Nanobody substitutions against a STAS/SEC14 domain-containing protein from Zhouia

Target, the Zhouia STAS/SEC14 domain-containing protein: MNEKYKYYYDPNTRILYRAHYGNISIEDIFESWNLAIKNNLIPKDVNGFILDYRDANLNVNLADHKKIIAYFDTREDQFGGKKFAVLVDTPKNTVVPFVIEHTPKHYILKTFTTEEAAIDWMLNNEYP

Starting nanobody, numbered sequentially along the chain: QVQLVESGGGSVQPGESLRLSCQASGRPVSRLVVAWYRQAPGKQRELVARITTLGNTDYGDSAWGRFTISRDNTRNTVYLQMTSLNVEDTAVYYCNGFYPRIRLNLEGYDYWGRGTQVTVSS

All structures and binding outcomes here are computational estimates, and none has been measured.

1. Problem: True or false: relative to the starting design, L54H in the binder's CDR2 is predicted to favor binding. Solution: False; it is predicted to disfavor binding. Binder L54 lies against target A117 and the helical residue D120, whereas the histidine mutant has no reliable modelled pose. A flat, polar ring may fit this spot less well than leucine's branched hydrocarbon. The starting sequence remains the working design, the one to which each new substitution is made and compared.

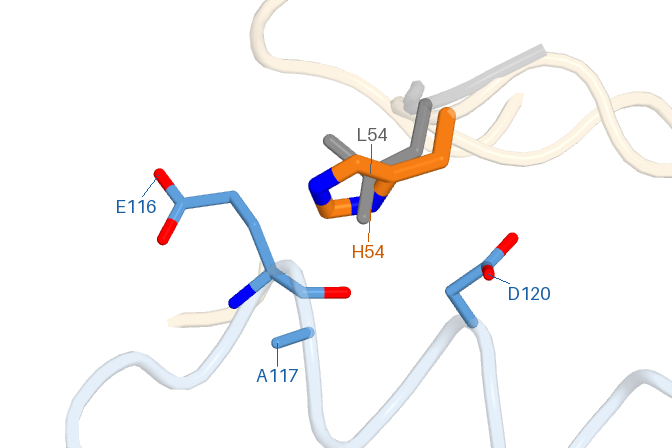
L54H near target E116, A117 and D120, with the old side chain gray, the new one orange and target residues blue. The close-ups each come from a single predicted structure, whose polar contacts are dashed; some don't hold up in repeat predictions, and the text doesn't count them.

2. Problem: Judge the Y59E mutant, also in CDR2: does predicted binding drop? Solution: Yes, it drops. Binder Y59 has no consistent contact with the target, yet with glutamate there the complex cannot be placed with confidence. The contacts do not explain this. The tyrosine may support the nanobody's own structure, or extra negative charge may be unwelcome near an acidic target surface. Y59 stays.

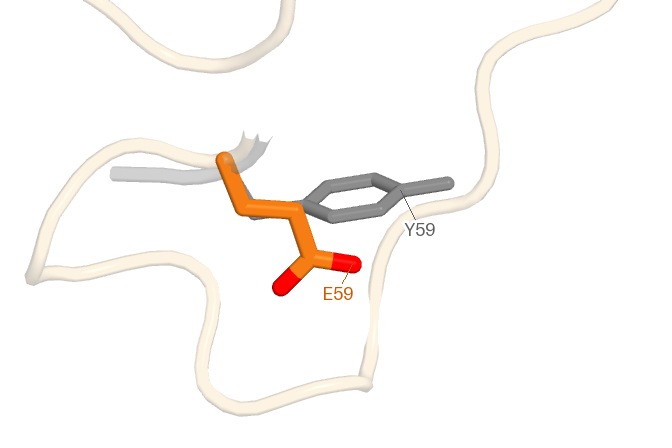
Y59E, with no target residue close enough to be drawn.

3. Problem: The claim is that F98I, in CDR3, makes a better predicted binder than the working design. Agree or disagree? Solution: Disagree; it is predicted to bind worse. The ring of binder F98 rests on D10 and Y17 in the target's strands, and the isoleucine mutant yields no dependable pose. Both side chains are hydrophobic, so the difference probably lies in shape: isoleucine is shorter and lacks a broad, flat face. F98 is kept.

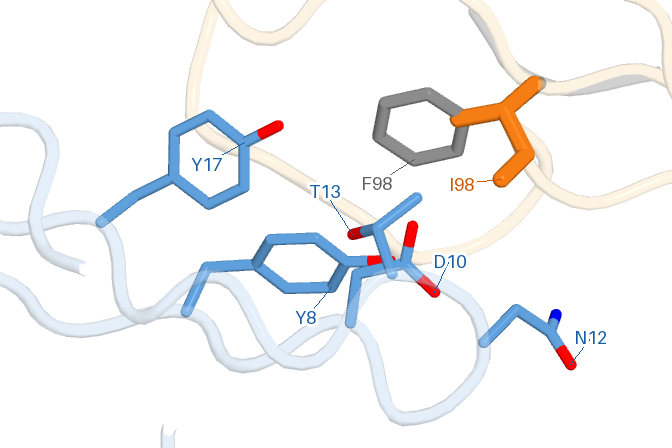
F98I, overlaid on the earlier design's pose, with target Y8, D10, N12, T13 and Y17.

4. Problem: Should we prioritize L106F, in CDR3, when choosing which binders to make? Solution: Yes; predicted binding rises. Binder L106 lies along the target strand carrying K6, Y7 and Y8. Phenylalanine keeps Y8 and reaches Y17, plausibly because its ring suits a patch lined with tyrosines. Other contacts shift too: binder F98 now meets target T13 and I119, and binder P100 meets target E115. Binder D58 stops packing on target N125, and binder D110 no longer sits close to the like-charged target D10. The gain may therefore come partly from how the whole loop settles. L106F enters the working design.

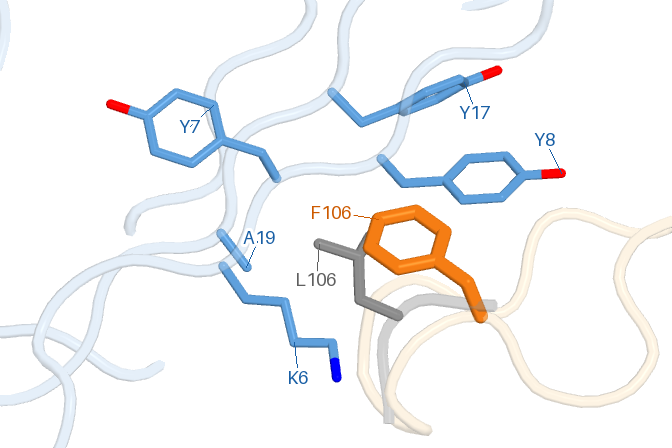
L106F with target K6, Y7, Y8, Y17 and A19.

5. Problem: In the computational model, does P100R in CDR3 tighten or loosen the complex? Solution: It loosens the modelled complex. Binder P100 sits against E115 and I119 on a target helix. Arginine could in principle pair with that glutamate, but no trustworthy pose emerges. The likeliest reading is that a long, charged side chain finds too little room here. The working design is unchanged.

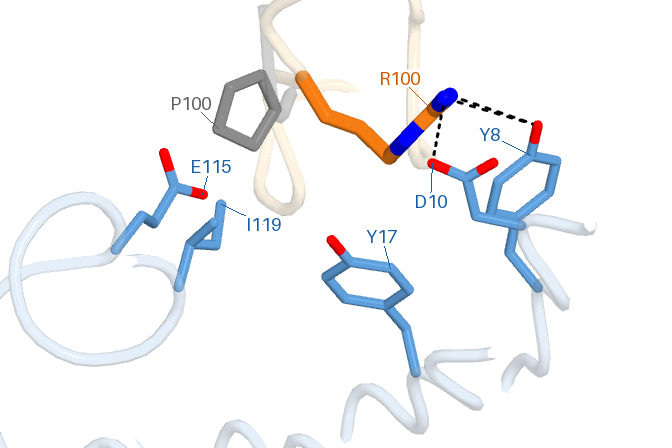
P100R with target Y8, D10, Y17, E115 and I119.

6. Problem: Does R103Y, in CDR3, hurt predicted binding? Solution: Yes, it hurts it badly. Binder R103 forms a salt bridge with D55 in a target loop and lies against target R54, despite their shared positive charge. The tyrosine mutant has no convincing pose. Tyrosine removes the like-charge pairing but also gives up the salt bridge, which appears to matter much more. R103 stays.

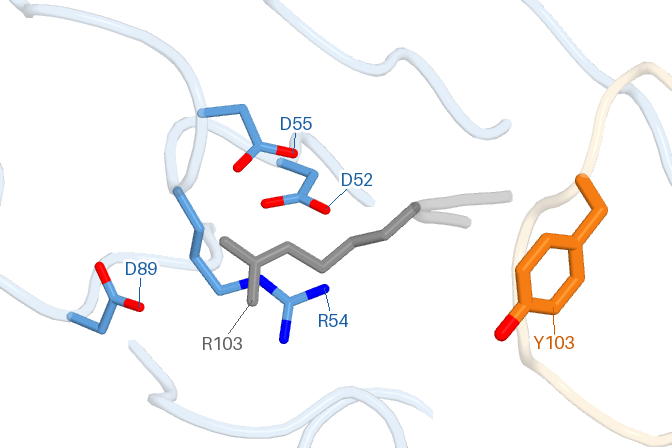
R103Y, overlaid on the earlier design's pose, with target D52, R54, D55 and D89.

7. Problem: True or false: relative to the working design, F98Y in CDR3 is predicted to favor binding. Solution: False; it is predicted to disfavor binding strongly. Binder F98 now nestles against target T13 and I119, and with tyrosine the model finds no secure placement. The only addition is a hydroxyl, which suggests that the site has little tolerance for extra length or polarity at the ring's tip. The substitution is dropped.

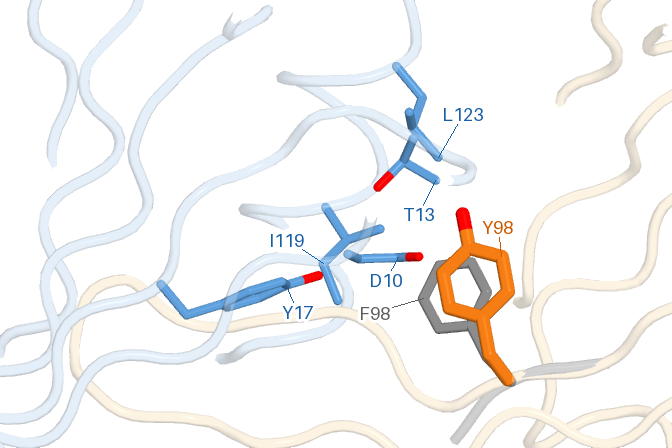
F98Y, overlaid on the earlier design's pose, with target D10, T13, Y17, I119 and L123.

8. Problem: Judge the F106M mutant in CDR3: does predicted binding drop? Solution: Yes, it drops. Binder F106 contacts target Y8 and Y17, while methionine spreads further, adding K6, Y7, R18 and A19. Meanwhile binder F98 trades target T13 and I119 for Y8 and D10, and binder P100 loses target E115. Touching more of the target is no guarantee of a better prediction. Methionine's flexible chain may hold the loop less firmly and let its neighbors slip away from the helix. The working design keeps F106.

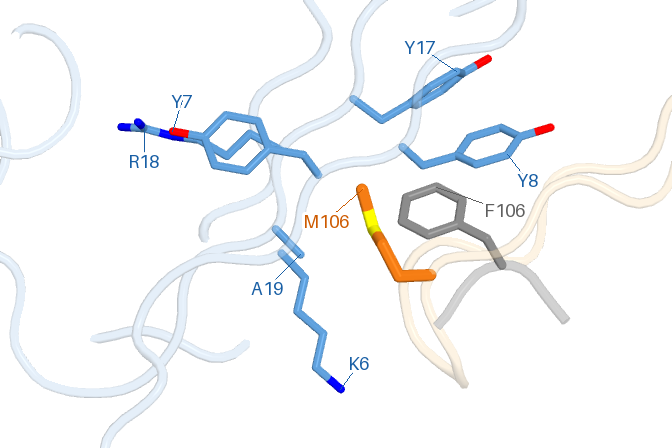
F106M with target K6, Y7, Y8, Y17, R18 and A19.

9. Problem: The claim is that T52Y, in CDR2, makes a better predicted binder than the working design. Agree or disagree? Solution: Disagree; it is predicted to bind far worse. Binder T52 sits against target D120 and hydrogen-bonds to it, and the tyrosine mutant cannot be positioned reliably. Tyrosine also has a hydroxyl, but carries it much farther from the backbone. It probably overshoots the aspartate while its ring crowds the helix. T52 is retained.

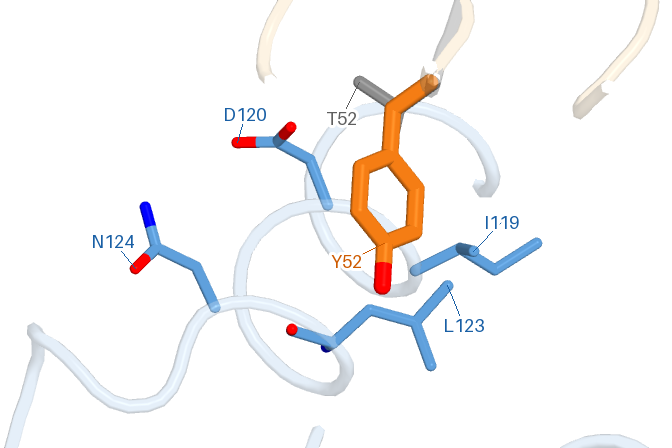
T52Y, overlaid on the earlier design's pose, with target I119, D120, L123 and N124.

10. Problem: Should we prioritize F98R, in CDR3, when choosing which binders to make? Solution: No; predicted binding falls steeply. The substitution removes the ring that rests on target T13 and I119, and no credible pose results. Target D10 is nearby, but a charged group is costly to bury against a hydrocarbon such as I119. Together with the isoleucine and tyrosine mutants, this suggests that binder position 98 needs both phenylalanine's shape and its lack of polarity. F98 stays.

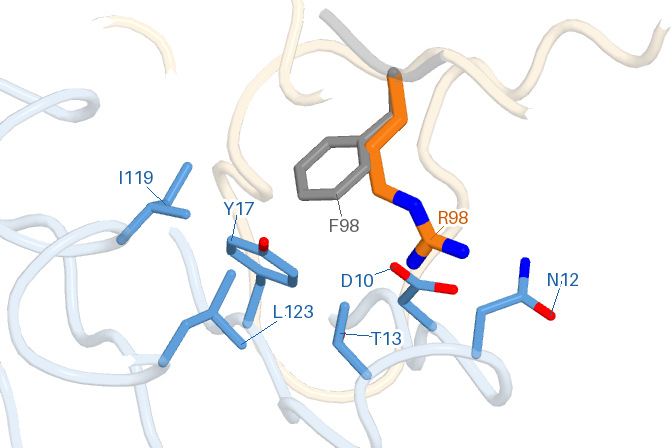
F98R, overlaid on the earlier design's pose, with target D10, N12, T13, Y17, I119 and L123.

11. Problem: In the computational model, does R103I in CDR3 tighten or loosen the complex? Solution: It loosens the modelled complex greatly. Isoleucine can neither replace binder R103's salt bridge to target D55 nor match its reach alongside target R54, and the mutant's pose is uncertain. An aromatic and an aliphatic replacement have both fared very poorly, which points to arginine's charge and length as the useful features. The working design keeps R103.

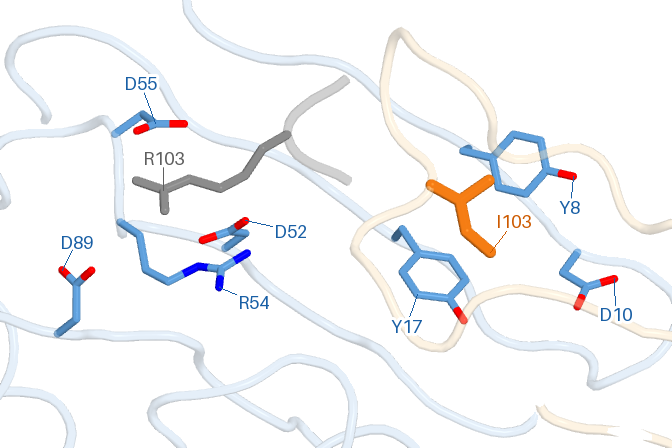
R103I, overlaid on the earlier design's pose, with target Y8, D10, Y17, D52, R54, D55 and D89.

12. Problem: Does G108I, in CDR3, hurt predicted binding? Solution: No, it helps. In the working design, binder G108 makes no lasting contact with the target, whereas isoleucine lies against target Y8. Binder F106 also extends its contacts to target K6, Y7 and A19. In exchange, binder N105 stops packing on target K6, and binder Y109 leaves target Y8 and D10. The new side chain probably helps by covering the tyrosine ring, and replacing glycine may also steady the loop. G108I joins L106F in the working design.

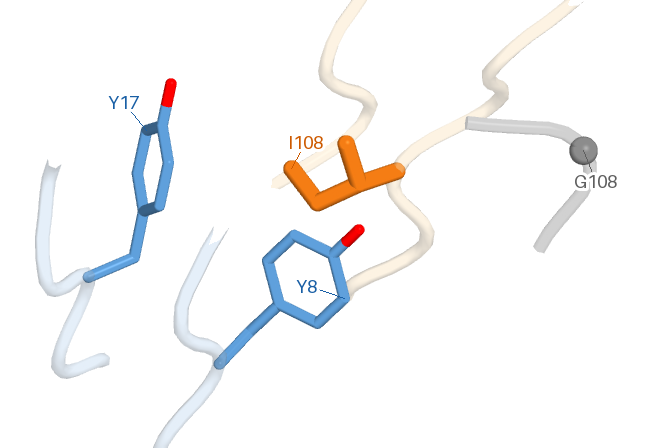
G108I with target Y8 and Y17, the old binder overlaid on the new pose.

13. Problem: True or false: relative to the working design, P100A in CDR3 is predicted to favor binding. Solution: True; predicted binding improves. Binder P100 presses against target E115 and I119, while alanine only grazes them, so added contact does not account for the gain. A smaller residue may relieve crowding, or losing proline's ring may let the backbone relax. Crowding would also fit the poorer prediction for arginine here. P100A is carried forward.

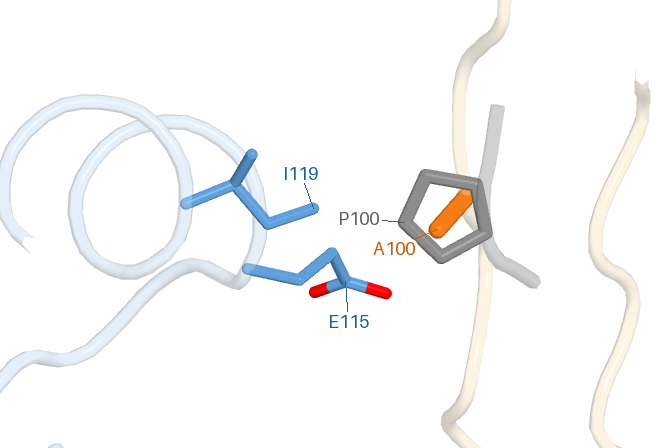
P100A with target E115 and I119.

14. Problem: Judge the F106I mutant in CDR3: does predicted binding drop? Solution: No, it climbs. Binder F106 contacts target K6, Y8, Y17 and A19, and isoleucine keeps these while adding Y7 and R18. The backbone of binder L104 gains a hydrogen bond to target Y21, binder N105 gains one to target K6, and binder F98 reaches target L123, although binder T53 loses touch with target E116. Methionine touched the same target residues as isoleucine and fared worse, so coverage alone is not the reason, and an aromatic ring is evidently not required. Isoleucine's stiffer, branched shape may seat the loop better, though it is tested with I108 and A100 already in place. F106I enters the working design.

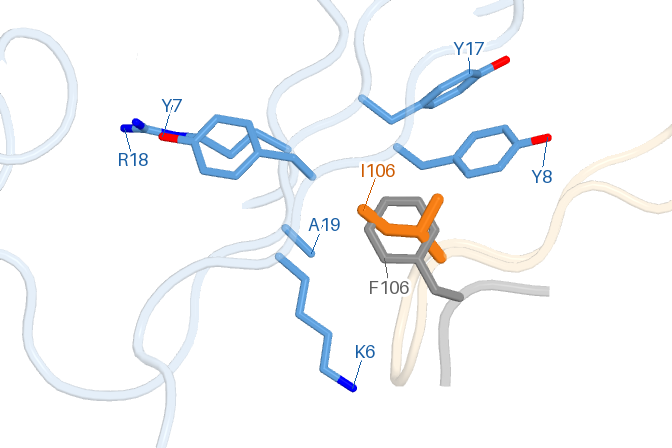
F106I with target K6, Y7, Y8, Y17, R18 and A19.

15. Problem: The claim is that F98Y, made in CDR3 of the present working design, gives a better predicted binder. Agree or disagree? Solution: Disagree; it is predicted to bind far worse. Binder F98 rests on target T13, I119 and L123. Tyrosine keeps T13 and I119, packs on D10 and hydrogen-bonds to D10 and Y17, but loses L123. Binder D110 gains a hydrogen bond to target N12 while coming close to the like-charged target D10, and binder framework residue Y37 loses its hydrogen bond to the N12 backbone. The new bonds apparently fail to repay the cost of burying a hydroxyl and disturbing the neighbors. F98 stays.

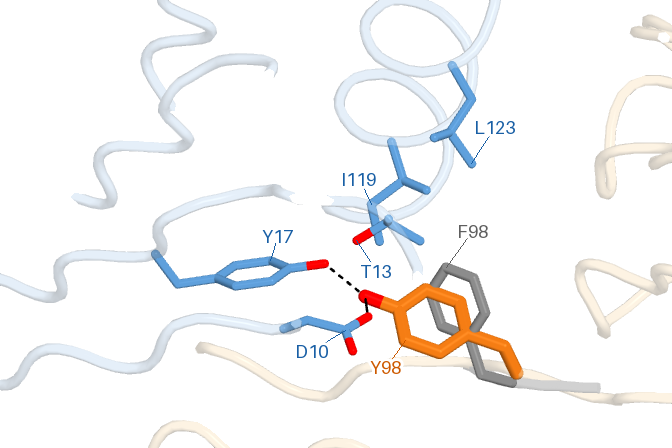
F98Y with target D10, T13, Y17, I119 and L123.

The best design overall differs from the start by P100A, L106I and G108I. It is predicted to bind far better than the starting nanobody, and its interface is modelled with confidence.

Final sequence: QVQLVESGGGSVQPGESLRLSCQASGRPVSRLVVAWYRQAPGKQRELVARITTLGNTDYGDSAWGRFTISRDNTRNTVYLQMTSLNVEDTAVYYCNGFYARIRLNIEIYDYWGRGTQVTVSS

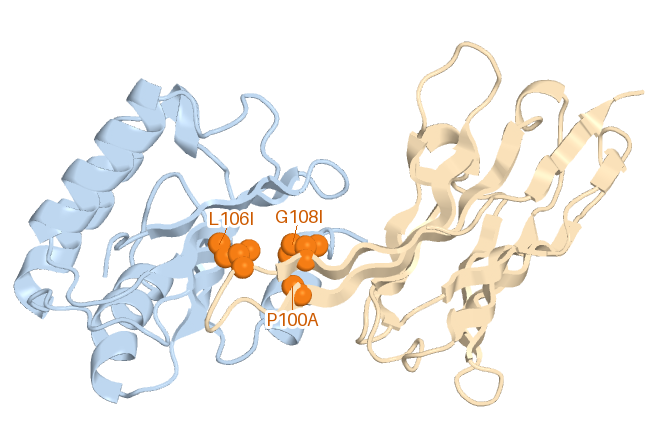
The whole final complex, with the target pale blue, the binder pale orange and the side chains that differ from the start as orange spheres.

What does this target want from a binder? On its strands, the predictions favor branched hydrophobic side chains: binder I106 across target K6 to Y8 and Y17 to A19, and binder I108 on target Y8 and Y17. They favor phenylalanine at binder position 98, against target T13, I119 and L123, with a small alanine at 100. At the target's acidic loops they favor binder R103, which forms salt bridges with D55 and D89 in the final model. On the helix they favor binder T52 and L54, both contacting target D120. Binder Y37 and I102 also contribute contacts, but are untested.

The predictions argue against tyrosine, arginine or isoleucine at binder position 98, bulk at 52 or 100, histidine at 54, methionine at 106 and uncharged replacements at 103. They also disfavor glutamate at 59, even though the tyrosine there makes no steady contact with the target.